Mutations in an antibody Fv against a fungal 3-oxoacyl-[acyl-carrier protein] reductase

The target is a 3-oxoacyl-[acyl-carrier protein] reductase from leotiomyceta, or possibly one domain of it. The site covers two helices, a strand and their adjoining loops.

Target sequence: MASLEGKVIAVTGAASGIGRAVARECASRNARLALADVQRKQLEEFAKELESEGTEVTATVVDVSDSDSVDRWIGATIDHYGRLDGAANIAGIEGDEKVFLITTRSL

Starting Fv: VH: EVQLVESGGGLVQPGKSLKLSCEASGFTFSDDNMHWVRQAPGRGLESVAYINFDGSIKKYADAVKGRFTVSRDNAKNLLFLQMNILKSEDTAMYYCARLKGNKDYWGQGTMVTVSS VL: DIQMTQSPSSLPASLGDRVTINCQASQDFITGLNWYQQKPGKAPKLLIYYTDRLADGVPSRFSGSGSGRDSSFTISSLESEDIGSYYCQQGFYLPVTFGPGTKLEIK

In silico complex, binder last:
């Protein structure tokens, strides 16, 4: 299992389904996480669960259909952690497809 | 043991400059983002500046933009705050801080007094 | 910059009282809303993070709650060592911002 220690991964659709599973997998590899979803309550509960398990995590209500909102969230995430190493854009995915996009950025 | 030790405070006249230092030990300084936070006597806490782990991102409070510059020397475990064109309202205790969720580290502060 | 307000600004109370301090932010937060205690001549100490989570080593008489832009901090039974100033703080957007503080005094 490849380590993501020290990496910051952003995950949309993180409160449920594939996004939640992707976020949990990244956490199991020691990534730091920035989580986004429209479902505030579920997102908050998940973020607190991951933090209790030792993961550094942020959570933000973001509607991915609003590109300005996404841009602000990504900018704030980079500012907060000081870096962003990858993103998984899961929101709106249906069926059994899995989309796991990690865009590595230069350090 | 994590330590943050500020230095360089003192009494200065308005319009002059002062450079604060913060020496870090007990953690990998080059991995962490750092903050300067100040507190005027009898007043509340005010963020002054932020610098990320490699210095590529710097942010400032509106009150100090254009006058203060934050920098770091990761090889020497030093954080700096260059304060130019000092005003009486800059009089404060200046804290060096690492603010990281459940884990905060704060120095004891260095006092800056701007008075004629 | 994110604006933070607090009420009351000064709070006289008796030992054993239940004490509540309120905070409003100019934006909603899931993660990044914190409460700090500061004693005279000392650096601030983190008490509460993620709105309602106790920091390590913090007594259980301290608690936080909140929804949307509103949050509150409670001491269930005031002890003499609790004298000092209390600040809400947002730590997600840069620059981080603090509320104006509440000075807690024993009557």
């Amino acid at each position: 299992m490849a380590s993501l220690e020290g990496k910051v991964i952003a995950v949309t659709g993180a409160a449920s389904g594939i996004g939640r599973a992707v976020a949990r997998e990244c956490a199991s590899r020691n990534a730091r996480l920035a989580l986004a979803d429209v479902q505030r309550k579920q997102l908050e509960e998940f973020a607190k669960e991951l933090e209790s398990e030792g993961t550094e995590v942020t959570a933000t209500v973001v509607d991915v259909s609003d590109s300005d909102s996404v841009d602000r969230w990504i900018g704030a995430t980079i500012d907060h952690y000081g870096r962003l190493d990858g993103a998984a854009n899961i929101a709106g995915i249906e069926g059994d497809e899995k989309v796991f996009l990690i865009t590595t950025r230069s350090l | 043991e994590v330590q943050l030790v500020e230095s360089g405070g003192g009494l200065v006249q308005p319009g002059k400059s002062l450079k604060l230092s913060c020496e870090a030990s007990g953690f990998t300084f080059s991995d962490d983002n750092m903050h300067w936070v100040r507190q005027a006597p009898g007043r509340g806490l005010e963020s002054v500046a932020y610098i990320n782990f490699d210095g590529s991102i710097k942010k400032y409070a509106d009150a100090v933009k254009g006058r203060f510059t934050v920098s770091r020397d990761n090889a020497k475990n030093l954080l700096f705050l260059q304060m130019n064109i000092l005003k009486s309202e800059d009089t404060a205790m200046y804290y060096c801080a690492r603010l990281k969720g459940n884990k905060d580290y704060w120095g004891q502060g260095t006092m800056v007094t701007v008075s004629s | 910059d994110i604006q933070m307000t607090q009420s009351p600004s000064s709070l006289p109370a008796s030992l054993g009282d239940r004490v509540t301090i309120n905070c409003q932010a100019s934006q909603d937060f899931i993660t990044g809303l914190n409460w700090y205690q500061q004693k005279p001549g000392k650096a601030p100490k983190l008490l509460i993070y993620y709105t309602d989570r106790l920091a390590d080593g913090v007594p259980s008489r301290f608690s936080g709650s909140g929804s949307g832009r509103d949050s509150s901090f409670t001491i269930s039974s005031l002890e003499s060592e609790d004298i000092g100033s209390y600040y809400c703080q947002q730590g997600f957007y840069l620059p981080v911002t603090f509320g104006p503080g509440t000075k807690l005094e024993i009557k």

Numbering is sequential along each chain and follows no antibody scheme. Binder residues carry a VH or VL label, and unlabelled residues belong to the target. All structures and binding outcomes here are computed predictions, not measurements.

In the starting model, VL covers the first helix from Arg40 to Ser52 and the strand around Ala59. CDR-L3 and VH share the second helix, from Ala76 to Tyr81, and VH continues onto the loop at Gly82 and Arg83. Each step mutates the template, meaning the best design so far, which is initially the starting Fv.

With VL Thr31 to Phe, the binder is predicted to bind about as tightly. This CDR-L1 threonine lies against Thr58 and Ala59 and hydrogen bonds to the Ala59 backbone. Phenylalanine instead meets Ala47, Lys48 and Val57, so new packing may offset the lost bond. The template keeps threonine.

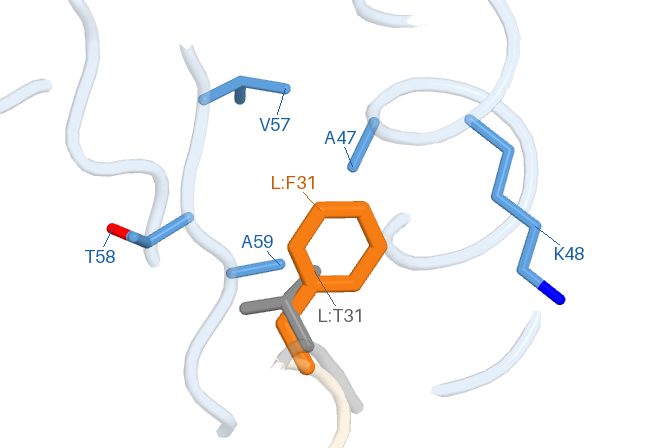
VL Thr31 to Phe, with the old side chain gray, the new one orange, and target residues Ala47, Lys48, Val57, Thr58 and Ala59 blue. Throughout, dashed lines are the polar contacts of just the one model drawn; the description keeps to bonds found in a majority of the models.

When VL Gly91 is changed to Ala, predicted affinity falls. The backbone of this CDR-L3 glycine hydrogen bonds to His80, whereas alanine only grazes that residue. The added methyl may disturb the backbone geometry that the bond needs, and glycine stays.

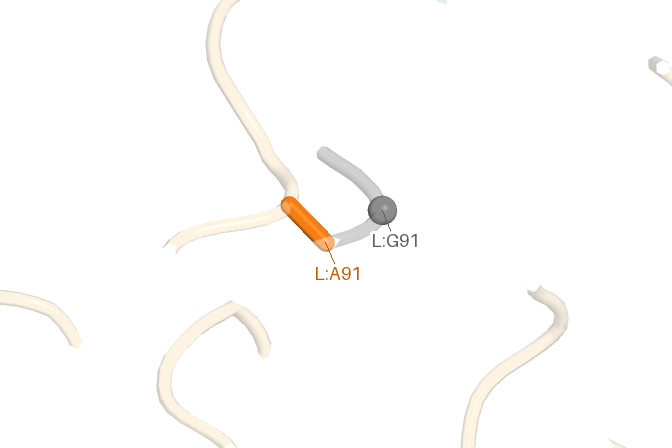
VL Gly91 to Ala, with no target residue near enough to be drawn.

For the VL Ile30 to Leu variant, modelled binding deteriorates sharply. Isoleucine in CDR-L1 rests against Arg40, Leu43, Glu44 and Ala59, bridging helix and strand. Leucine keeps these neighbours and adds Val61, so the contacts do not explain the loss. The mutation is dropped.

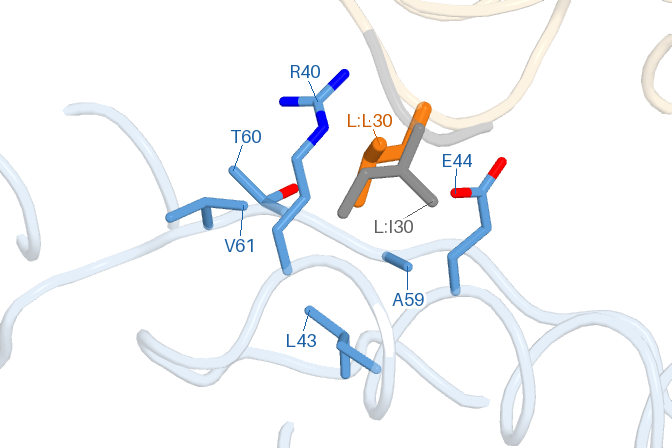
VL Ile30 to Leu among Arg40, Leu43, Glu44, Ala59, Thr60 and Val61.

The VL Tyr93 to Trp substitution greatly reduces predicted affinity. Both rings lie against Ala76 on the second helix. The larger indole may fit CDR-L3 less well, though the unchanged contact gives no clear reason. Tyrosine is retained.

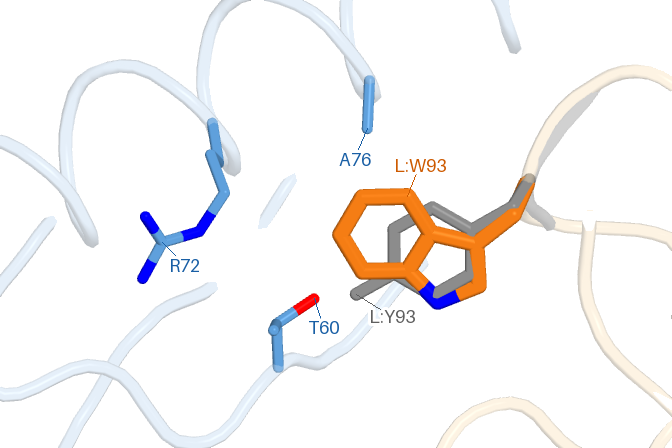
VL Tyr93 to Trp beside Thr60, Arg72 and Ala76.

For VL Tyr93 to Pro, computed binding is much lower. The variant cannot be placed reliably on the target, so its contacts are unknown. Proline removes the aromatic ring that meets Ala76 and constrains the loop backbone, and either could matter. The template is unchanged.

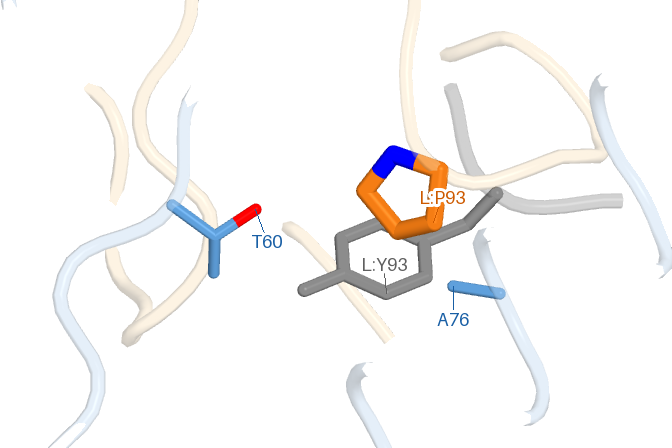
VL Tyr93 to Pro near Thr60 and Ala76.

With VL Phe92 to Thr, the binder is predicted to bind far less tightly. This CDR-L3 phenylalanine spans Thr58 on the strand and Ala76 and His80 on the second helix. The variant yields no dependable binding arrangement, plausibly because threonine is too short to cover that surface. Phenylalanine stays.

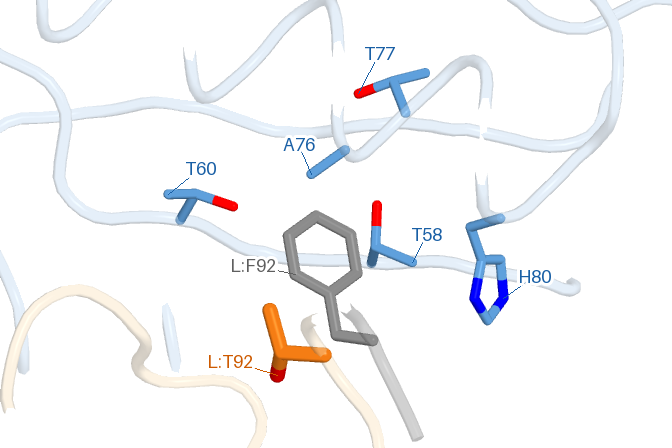
VL Phe92 to Thr with Thr58, Thr60, Ala76, Thr77 and His80.

On changing VH Tyr50 to Gly, modelled affinity falls. The CDR-H2 tyrosine hydrogen bonds to the Asp79 backbone, while glycine makes no lasting contact. VH Ile57 also loses its packing against Gly82, suggesting that the ring helps position its neighbour. The mutation is not kept.

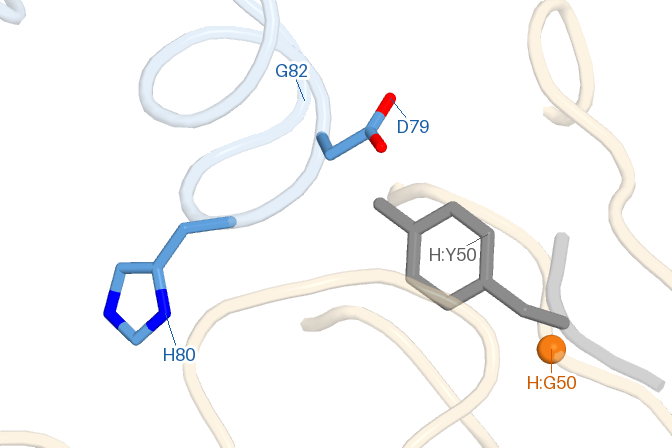
VH Tyr50 to Gly beside Asp79, His80 and Gly82.

For the VH Ile57 to Glu variant, binding is expected to deteriorate greatly. Isoleucine in CDR-H2 covers Ile78 and Gly82, and with glutamate the model of the complex becomes uncertain. A carboxylate probably suits neither this nonpolar patch nor the nearby Asp79. The template keeps isoleucine.

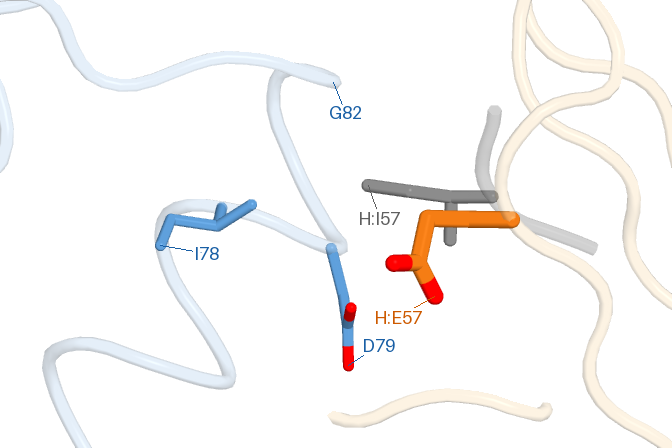
VH Ile57 to Glu near Ile78, Asp79 and Gly82.

The VH Gly101 to Arg substitution greatly enhances predicted affinity. Glycine at this CDR-H3 position has no stable contact with the target. Arginine reaches Glu51 and Glu56, lying against both and forming a salt bridge with Glu51. Its length and positive charge seem well matched to an acidic patch that glycine cannot engage. This variant becomes the template.

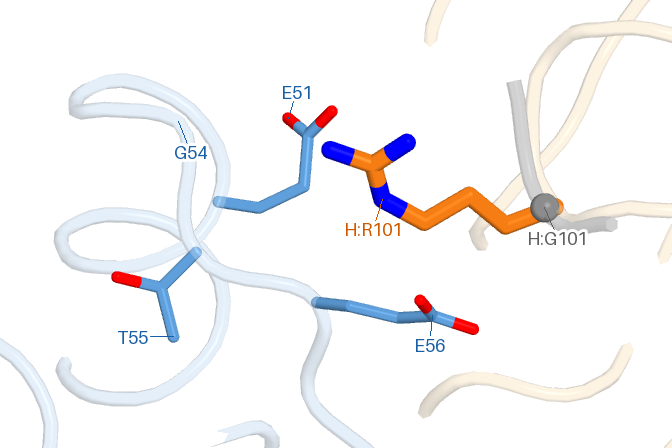
VH Gly101 to Arg with Glu51, Gly54, Thr55 and Glu56.

For VL Phe92 to Asn, computed binding is much lower than for the new template. Asparagine loses Thr58 and only brushes Ala76 and His80. Together with the threonine result, this suggests that a small polar side chain cannot replace the broad nonpolar face of the ring. Phenylalanine remains.

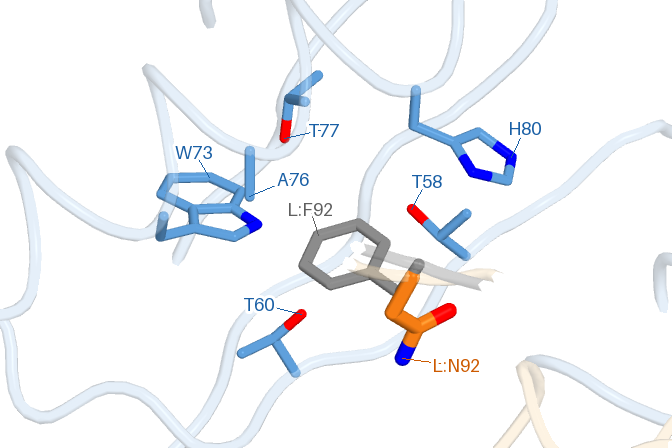
VL Phe92 to Asn among Thr58, Thr60, Trp73, Ala76, Thr77 and His80.

With VH Asn33 to Gly, the binder is predicted to bind much less tightly. The CDR-H1 asparagine hydrogen bonds to the backbone of His80 and Tyr81, and without it no trustworthy placement emerges. The end of a helix exposes backbone carbonyls, for which an amide is a likely partner. Asparagine is retained.

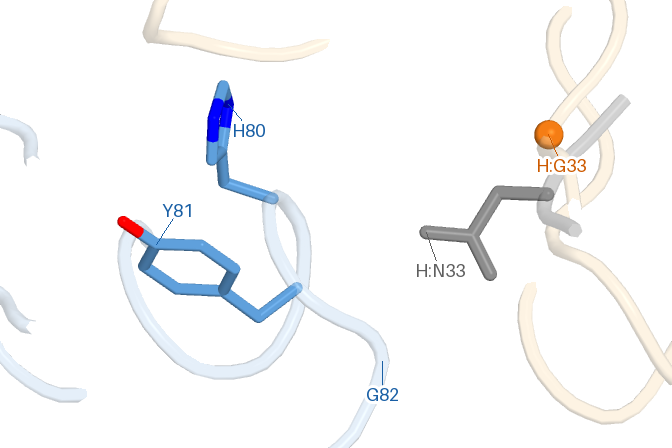
VH Asn33 to Gly beside His80, Tyr81 and Gly82.

When VH Tyr50 is changed to Trp, modelled affinity holds roughly steady. Tryptophan trades the hydrogen bond to the Asp79 backbone for packing against Asp79 and Gly82. Meanwhile VH Ile57 loses its packing with Ile78 and Gly82, as does VH Lys59 with Asp79. Unlike glycine, the large ring seems to repay what it costs, but the template keeps tyrosine.

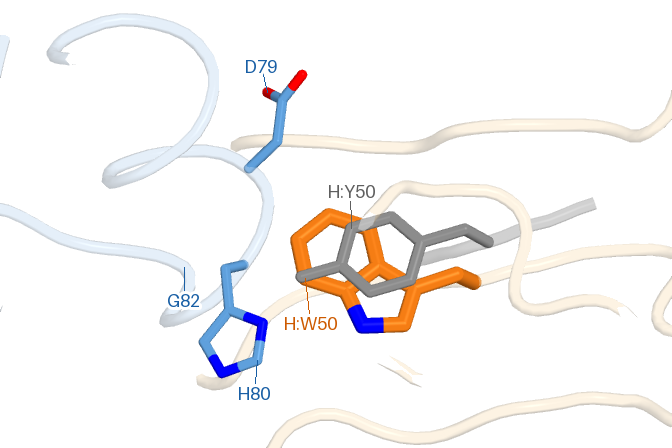
VH Tyr50 to Trp with Asp79, His80 and Gly82.

For the VL Tyr93 to Pro variant, now made on the template carrying VH Arg101, predicted binding deteriorates sharply again. Tyrosine rests on Ala76, while the proline variant has no reliable placement. The gain in CDR-H3 apparently cannot compensate for this change in CDR-L3, and the mutation is dropped.

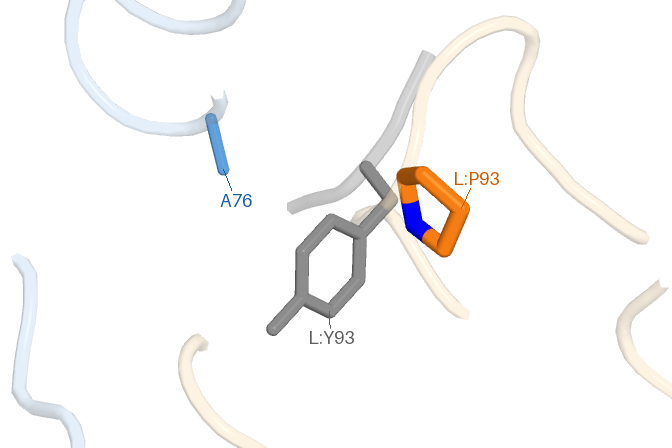
VL Tyr93 to Pro near Ala76, with the variant laid onto the template's pose.

The VL Arg53 to Asn substitution is about neutral for predicted affinity. This CDR-L2 arginine lies along Lys48, hydrogen bonds to its backbone and to Ser52, and forms a salt bridge with Glu51. Asparagine scarcely reaches Glu51, and VL Tyr50 loses its packing against Val57. These losses do not account for a neutral result, although VH Arg101 may make another positive partner for Glu51 dispensable. Arginine stays.

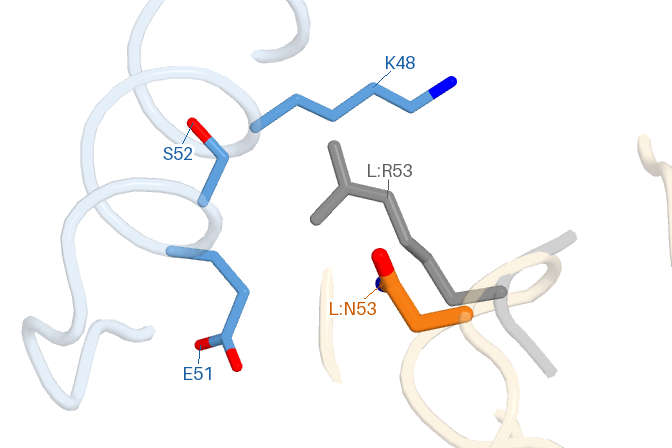
VL Arg53 to Asn beside Lys48, Glu51 and Ser52.

For VL Leu94 to Arg, computed binding is higher. Leucine in CDR-L3 sits against Asp79 and His80. Arginine preserves that packing and adds hydrogen bonds to both the backbone and side chain of His80. Elsewhere, VH Tyr50 gains packing with Asp79 and VL Phe92 loses packing with His80. The benefit probably comes from a long side chain that still covers the surface but ends in hydrogen bond donors. This variant becomes the template.

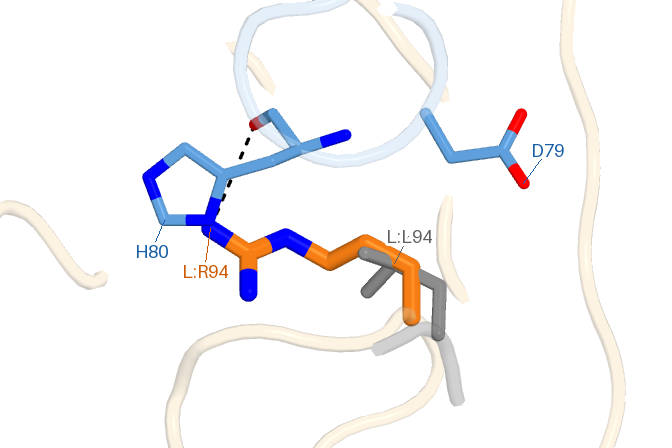
VL Leu94 to Arg with Asp79 and His80.

With VH Lys100 to Asp, the binder is expected to bind about as tightly. The CDR-H3 lysine makes only marginal contact with Glu56, and aspartate puts a like charge near it. Tolerance of this reversal suggests a peripheral position where water screens the charges. The template keeps lysine.

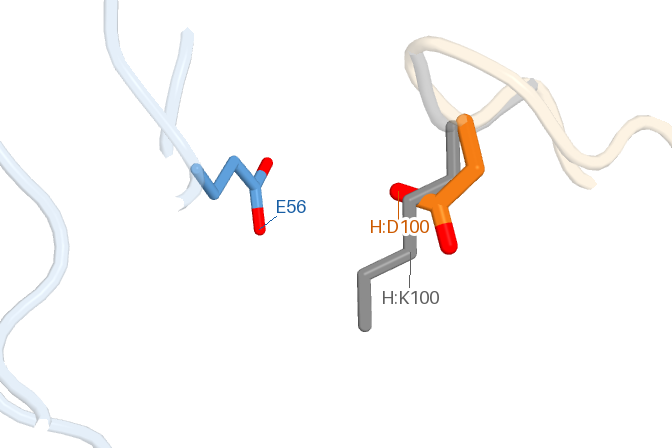
VH Lys100 to Asp near Glu56.

On changing VH Asn52 to Leu, predicted affinity falls steeply. Leucine still touches Gly82 from CDR-H2 but cannot make asparagine's hydrogen bond to its backbone. VH Asn33 also loses its bond to Tyr81, VH Tyr50 its packing with Asp79, and VH Phe53 its packing with Gly82. New contacts of VL Phe92 with Trp73 and VL Tyr93 with Arg72 do not make up the difference. Asparagine appears to organize this part of the interface and is retained.

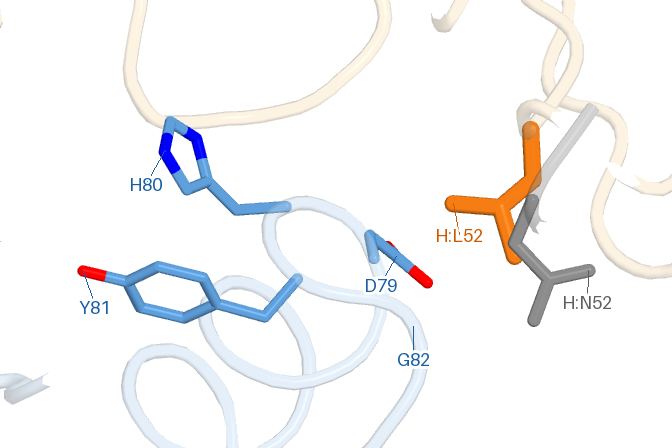
VH Asn52 to Leu among Asp79, His80, Tyr81 and Gly82.

For the VH Asn102 to Gly variant, modelled binding is essentially unchanged. This CDR-H3 asparagine only skims Glu51, and glycine has no persistent contact, so there seems little to lose. The template stays as it is.

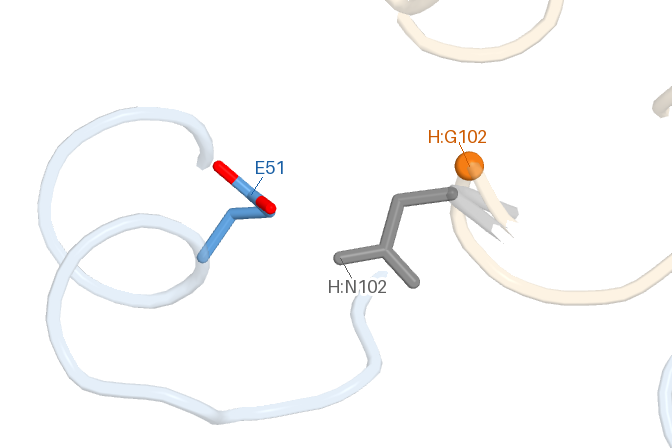
VH Asn102 to Gly near Glu51.

The best design carries VH Gly101 to Arg and VL Leu94 to Arg. It is predicted to bind far better than the starting Fv, and its interface is modelled with confidence.

Final Fv: VH: EVQLVESGGGLVQPGKSLKLSCEASGFTFSDDNMHWVRQAPGRGLESVAYINFDGSIKKYADAVKGRFTVSRDNAKNLLFLQMNILKSEDTAMYYCARLKRNKDYWGQGTMVTVSS VL: DIQMTQSPSSLPASLGDRVTINCQASQDFITGLNWYQQKPGKAPKLLIYYTDRLADGVPSRFSGSGSGRDSSFTISSLESEDIGSYYCQQGFYRPVTFGPGTKLEIK

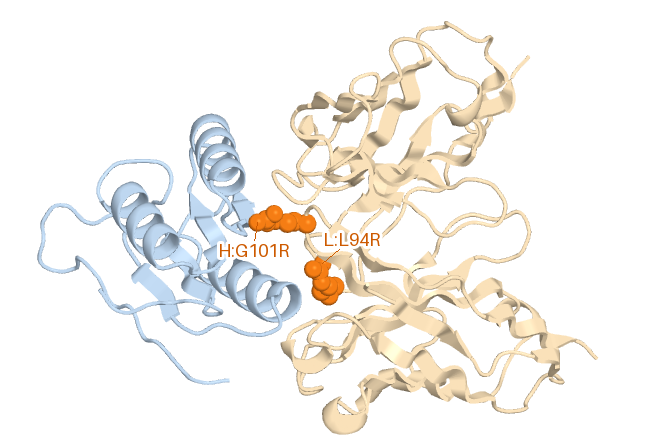
The whole final complex, with the target pale blue, the binder pale orange, and the side chains of VH Arg101 and VL Arg94 as orange spheres.

The predictions favor a binder with long, positively charged hydrogen bond donors at two places. Arginine at VH 101 serves the acidic patch of Glu51 and Glu56 and gives the larger gain, while arginine at VL 94 covers Asp79 and bonds to His80. Placement seems to matter more than overall charge, since removing the positive charge at VL 53 or reversing it at VH 100 changes little.

Around the end of the second helix, the models favor hydrogen bonding from asparagines at VH 33 and VH 52 and from the backbone of glycine at VL 91. For packing they prefer isoleucine at VL 30 and VH 57, phenylalanine at VL 92, tyrosine at VL 93, and tyrosine or tryptophan at VH 50. The salt bridges from VL Asp28 to Arg40, VL Asp52 to Lys48 and VH Lys59 to Asp79 persist in the final model, as do contacts from VL Tyr49, VL Tyr50 and VH Phe53, but none of these positions is tested by mutation.

The predictions argue against small polar residues at VL 92, proline at VL 93, glutamate at VH 57, glycine at VH 50, and loss of either amide at VH 33 and VH 52. Even conservative changes are disfavored at VL 30, VL 91 and VL 93. There appears to be more freedom at VL 31, VL 53, VH 100 and VH 102, though the evidence at each is a single replacement.